Q: What is the target, and where does the minibinder sit?

A: It is a phosphoesterase from Clostridiaceae. The binder pairs a strand with an exposed target strand and lays a helix alongside. All structures and binding outcomes here are computed rather than measured.

Q: The target sequence is: MKIGIISDTHGDLQGAKLALTKMGHIDLLIHLGDHYEDGIALKEHSDVNILMIRGNCDRGSVGEDELVLDLEGTRIFLVHGHQYEVKTGLNRLFYRALELGCKVALYGHTHIPVNIKKPELLILNPGSVTLPRGGSKASFGLIEIRDGEIRSEIAAL

The starting binder is: QEEEELEEKVRRFAEFVKLNLKNPDIALRKEVRIRGRRFRFIYRRGVLEVIAENGRILKRIFLR

The predicted pose of the binder on its target:
């Protein structure tokens, strides 16, 4: 199963569409929030299954603030990250993901891509397709789960 | 009341699943806290289970 990850699109539907095009074939797109509505808009322009969570700037009645996915026996933690103070460190995110039995944690919020591969947990931030920070380029994430193995990368737009 | 708050959260999650999840091979899990008590929502293969902290299944809801 191949998963595309974007976050922090902040109303840039064209940037989000470009990222989706550059991903090539994927089975699932995950949008980690800011803005949740950008994920809804993308659904109108793609047949790809798109799953969204809420970011710190999102206020919607039907969205979720965090979720755990189970894909081929692998648990994946989805959160925007403001809940766990990810701008000041990843320890709270890390331990929350382990508490939930996850092998992958996906977060956003910082607009800075991260791809950390630890034995207990893969931590990935796709960065922002629109408003990269910290000298980074506009970016998205890719994860492939196959036969219990997890591969991850950050790609520039 | 706790029951009403739990039912509202269950209803919202069920609606989210119906609107957003098309792939039958994807399961979703959510942990919910209501007045200090933890509940788990587990959606798998068309069935939403509401599970108390002690592991007891409180409710099964067929969404598909």
């Amino acid at each position: 199963m191949k998963i595309g990850i974007i976050s922090d699109t902040h109303g840039d539907l064209q940037g989000a569409k470009l990222a989706l095009t550059k991903m090539g074939h994927i089975d699932l797109l995950i949008h980690l929030g800011d803005h949740y509505e950008d994920g809804i808009a993308l659904k109108e322009h793609s047949d790809v299954n798109i799953l969204m969570i809420r970011g710190n700037c999102d206020r919607g009645s039907v969205g979720e603030d965090e979720l755990v996915l189970d894909l081929e026996g692998t648990r994946i933690f989805l959160v925007h990250g403001h809940q766990y103070e990810v701008k000041t460190g990843l320890n709270r995110l890390f331990y929350r993901a382990l508490e939930l039995g996850c092998k992958v944690a996906l977060y956003g919020h910082t607009h800075i891509p991260v791809n950390i591969k630890k034995p207990e947990l893969l931590i990935l931030n796709p960065g922002s397709v629109t408003l990269p920070r910290g000298g980074s380029k506009a970016s998205f994430g890719l994860i492939e789960i196959r036969d219990g193995e997890i591969r991850s990368e950050i790609a520039a737009l | 009341q706790e029951e009403e708050e739990l039912e509202e959260k269950v209803r919202r999650f069920a609606e989210f699943v119906k609107l957003n999840l098309k792939n039958p091979d994807i399961a979703l899990r959510k942990e919910v806290r209501i007045r200090g008590r933890r509940f788990r929502f587990i959606y798998r293969r068309g069935v939403l289970e509401v599970i108390a902290e002690n592991g007891r299944i409180l409710k099964r809801i067929f969404l598909r």

Does arginine in place of Lys30 gain or lose affinity?

A: It gains predicted affinity and becomes the parent sequence. On the binder's pairing strand, lysine forms a salt bridge with target Glu64. Arginine keeps that, adds one with Asp65 and hydrogen-bonds to Glu66's backbone. Its broad charged group probably suits this acidic loop, although binder Arg29 loses its bridge to target Asp70.

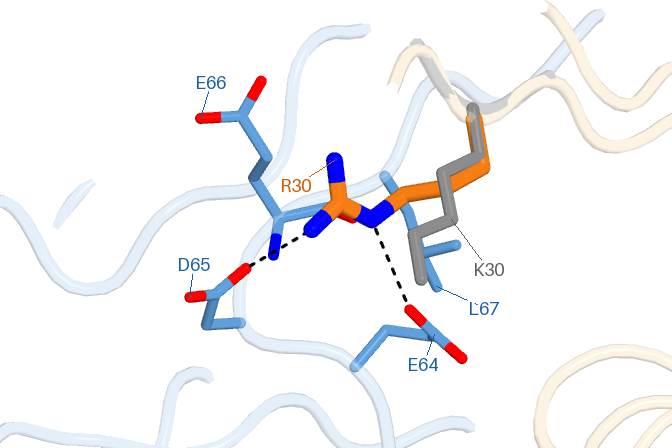
Arginine (orange) in place of Lys30 (gray), with target Glu64, Asp65, Glu66 and Leu67 (blue). These views use one predicted model apiece and draw its polar contacts as dashes; the discussion ignores those that don't recur across predictions.

Q: How does methionine in place of Leu28 alter recognition?

A: Predicted recognition worsens. This strand leucine rests against target Leu69, while methionine also reaches Leu51 and Leu67. Its flexibility may offset the extra contact, and binder Asn20 trades its hydrogen bond to target Lys43 for one to Met52.

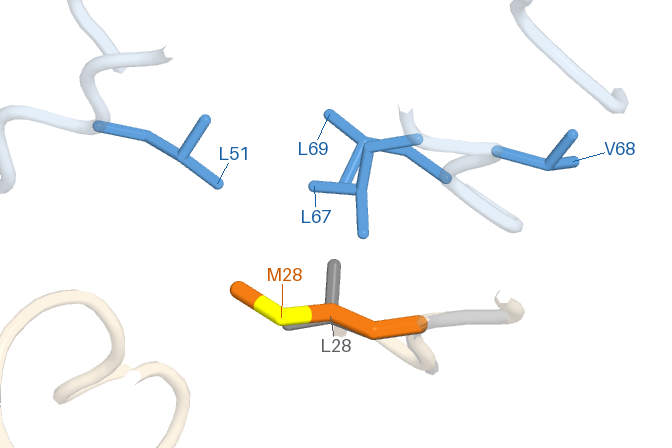
Methionine in place of Leu28, with target Leu51, Leu67 and Leu69.

Q: Is arginine in place of Asp25 a downgrade?

A: No, it is modelled as a lateral move, so the parent sequence stays. The loop aspartate only grazes target Asp70. Arginine forms a salt bridge with Glu72, to no evident benefit.

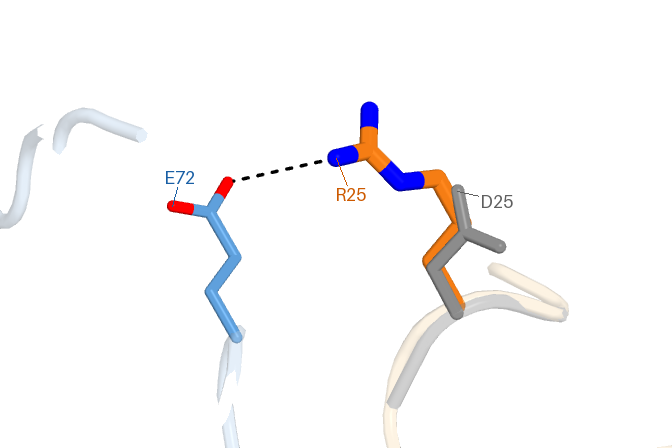
Arginine in place of Asp25, with target Glu72.

Q: Does glutamate in place of Arg29 gain or lose affinity?

A: Neither; predicted affinity is about the same, and arginine stays. Both pair with target Val68 through the backbone. Glutamate turns a like-charge approach to target Arg75 into a salt bridge, but loses packing, which may cancel the gain.

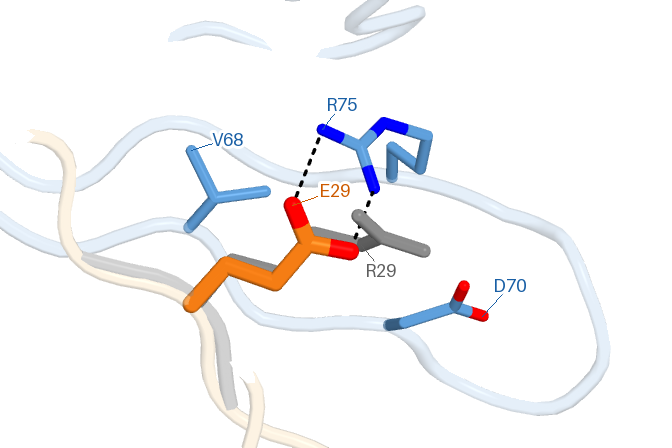
Glutamate in place of Arg29, with target Val68, Asp70 and Arg75.

Q: What does threonine in place of Leu28 do to recognition?

A: Modelled recognition becomes far worse. Threonine hydrogen-bonds to target Val68's backbone but gives up the contact with Leu69. It is probably too short and polar for this hydrophobic patch.

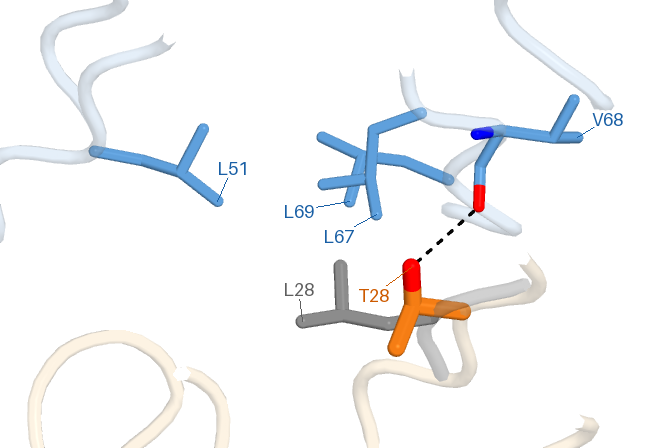
Threonine in place of Leu28, with target Val68 and Leu69.

Q: Should glycine in place of Phe13 count as a downgrade?

A: Yes, a large predicted downgrade. The ring extends from the binder's helix to lie against target Glu64, whereas the glycine variant cannot be placed reliably. Lost packing and a less stable helix are both plausible causes.

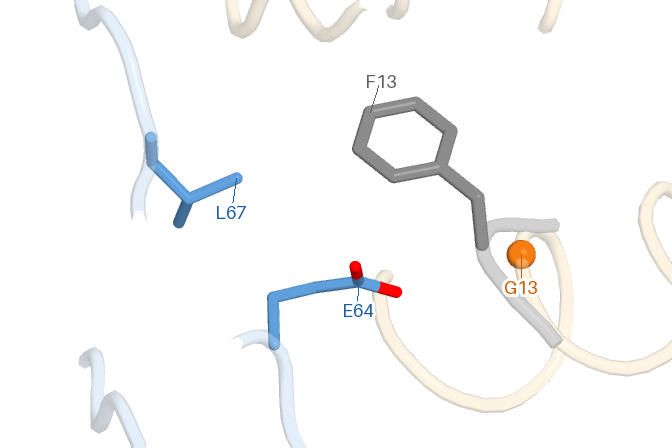
Glycine in place of Phe13, with target Glu64 and Leu67.

Q: Does lysine in place of Asp25 raise or lower affinity?

A: Computed affinity hardly moves, and the swap is dropped. Like aspartate, lysine merely brushes target Asp70, suggesting that charge matters little here.

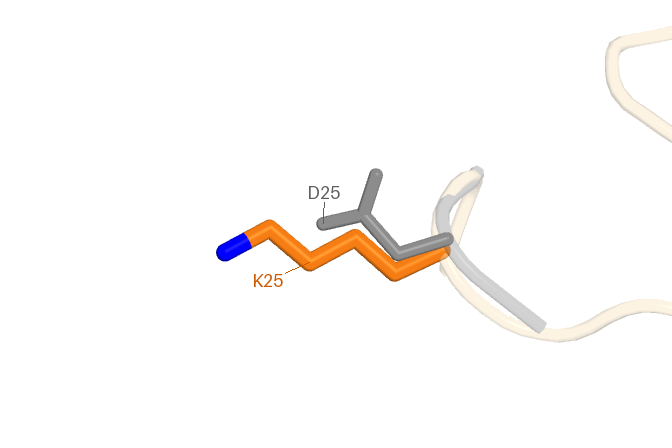
Lysine in place of Asp25, with no target residue near enough to draw.

Q: How does glutamate in place of Asn20 affect recognition?

A: It worsens in the prediction. This helix asparagine hydrogen-bonds to target Lys43. Glutamate bonds instead to Tyr36 and Met52's backbone, which may not repay the cost of drawing a charge out of water.

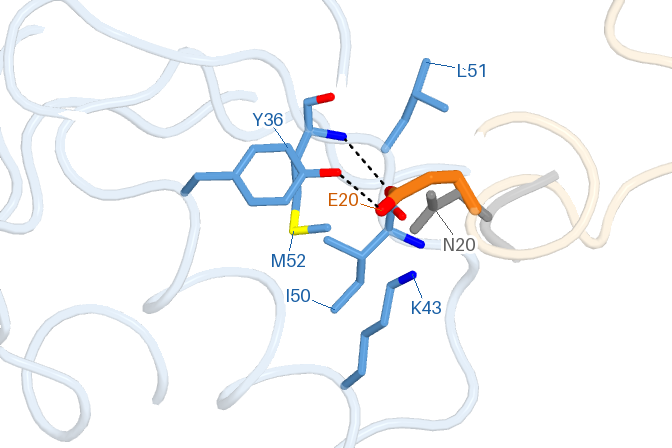
Glutamate in place of Asn20, with target Tyr36, Lys43 and Met52.

Q: Is tyrosine in place of Phe16 a step down?

A: No, it is a predicted upgrade and joins Arg30 in the parent sequence. Phenylalanine, on the helix, sits against target Gly63 and Leu67. Tyrosine lies against Glu64 and Leu67 and hydrogen-bonds to Met52's backbone, so its hydroxyl probably anchors the ring. Binder Phe13 also gains contact with target Leu67, and binder Arg44 bridges to target Asp70.

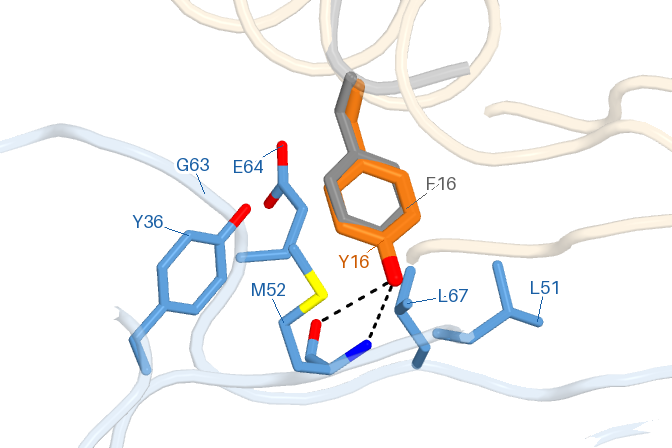
Tyrosine in place of Phe16, with target Met52, Gly63, Glu64 and Leu67.

Q: In this parent sequence, does glutamate in place of Arg29 gain or lose affinity?

A: Expected affinity is again about level, so arginine remains. Here arginine bridges to target Asp70 while sitting near the positive Arg75. Glutamate reverses that arrangement, apparently exchanging one attraction and repulsion for another.

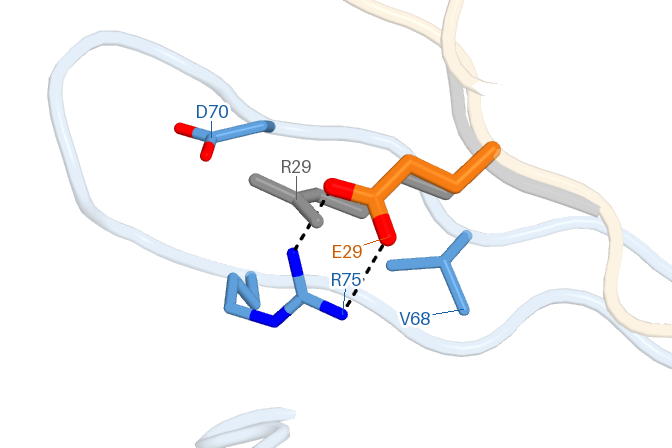
Glutamate in place of Arg29, with target Val68, Asp70 and Arg75.

Q: How does glutamate in place of Leu19 alter recognition?

A: Predicted recognition is essentially unchanged, and leucine is kept. Either side chain at this helix position only skims target Lys43.

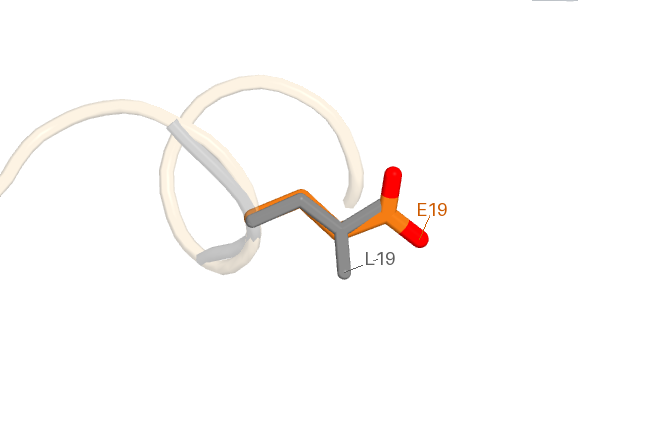
Glutamate in place of Leu19, with no target residue near enough to draw.

Q: Would arginine in place of Lys9 be a downgrade?

A: No, it is computed as a sideways move and is not carried forward. The helix lysine has no consistent target partner. Arginine reaches Glu64, but binder Arg30 already pairs with that residue, perhaps leaving little to gain.

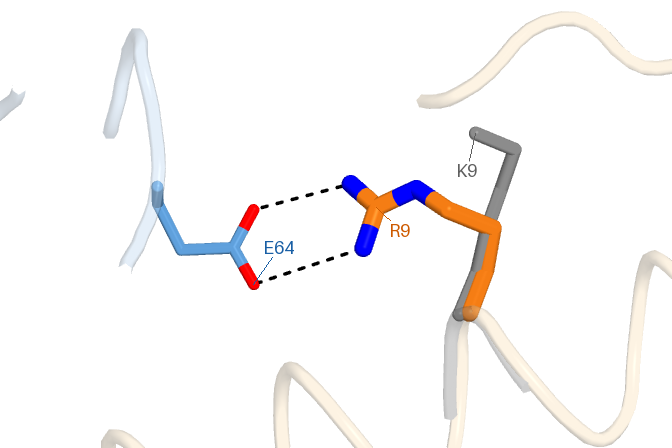
Arginine in place of Lys9, with target Glu64.

Q: Does asparagine in place of Tyr16 gain or lose affinity?

A: Predicted affinity falls sharply. Asparagine hydrogen-bonds to target Tyr36 but loses the Met52 bond and the packing against Glu64 and Leu67. A small amide probably cannot fill the ring's space.

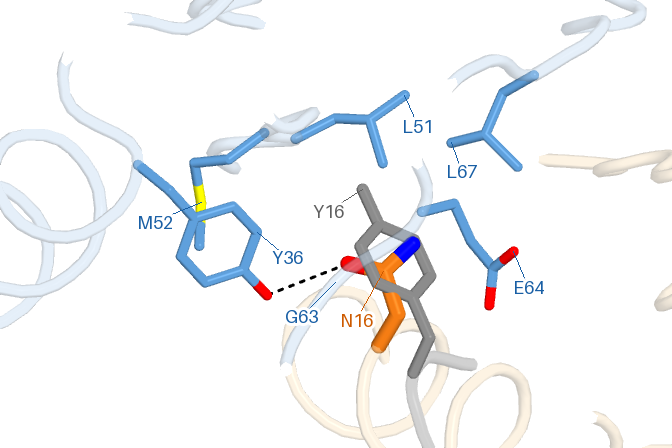
Asparagine in place of Tyr16, with target Tyr36, Met52, Glu64 and Leu67.

Q: How does lysine in place of Arg29 change recognition?

A: Modelled recognition worsens. Lysine keeps the backbone pairing with target Val68, but both it and binder Arg44 lack the parent's bridges to Asp70. Unlike glutamate, it retains the like charge near target Arg75 without a compensating bridge, which may explain the difference.

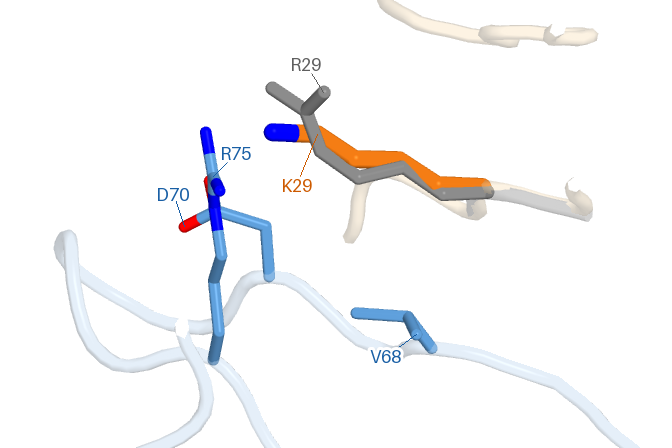
Lysine in place of Arg29, with target Val68, Asp70 and Arg75.

Q: Is tryptophan in place of Tyr16 a downgrade?

A: Yes, a steep one in the prediction. Tryptophan still touches target Leu67 but hydrogen-bonds to Tyr36 instead of Met52. Binder Asn20 and Lys22 lose their backbone hydrogen bonds with target Asn49, suggesting that the larger ring displaces the neighbouring segment.

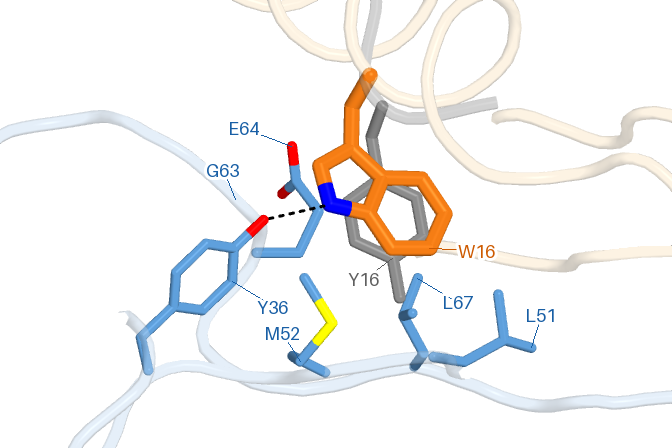
Tryptophan in place of Tyr16, with target Tyr36, Met52 and Leu67.

Q: Does phenylalanine in place of Asn23 raise or lower affinity?

A: It greatly lowers predicted affinity. The loop asparagine makes only glancing contact with target Met1 and Asn49. Phenylalanine presses against Asn49, possibly crowding it, as binder Asn20 and Lys22 lose their backbone hydrogen bonds there. Binder Arg44's bridge to target Asp70 also goes.

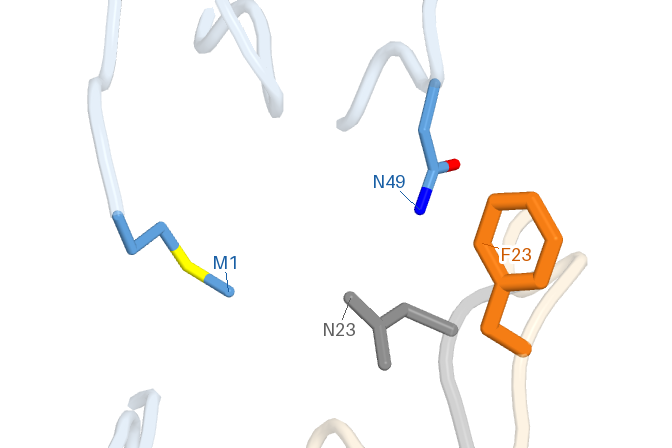
Phenylalanine in place of Asn23, with target Met1 and Asn49.

Q: Which design comes out best overall?

A: The one with arginine in place of Lys30 and tyrosine in place of Phe16. It is predicted to bind far better than the start, with a confidently modelled interface.

Its sequence is: QEEEELEEKVRRFAEYVKLNLKNPDIALRREVRIRGRRFRFIYRRGVLEVIAENGRILKRIFLR

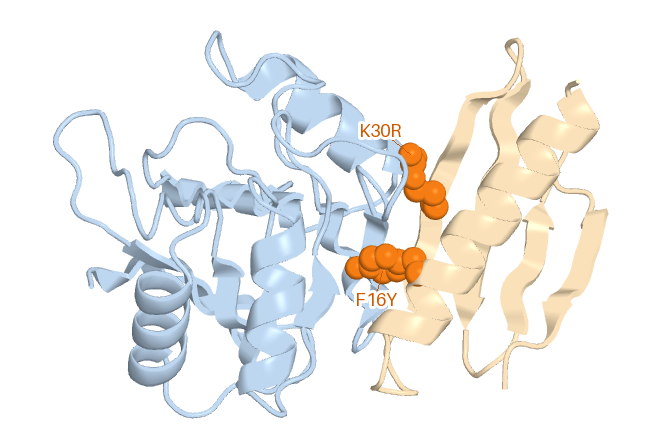
The final complex, with the target pale blue, the binder pale orange, and binder Tyr16 and Arg30 as orange spheres.

Q: What does this target want from a binder?

A: The predictions favor a strand whose Ala27 and Arg29 pair with the backbone of target Asp70 and Val68, with leucine at binder position 28 against Leu69 and arginine at 30 facing the acidic loop. Position 29 accepts arginine or glutamate. On the binder's helix, they favor Phe13 for packing, tyrosine at 16 to reach target Met52, and a neutral Asn20 beside target Lys43.

They disfavor glycine at 13, asparagine or tryptophan at 16, glutamate at 20, a bulky ring at 23, methionine or threonine at 28, and lysine at 29. The swaps at binder positions 9, 19 and 25 make little predicted difference, even when they add a salt bridge.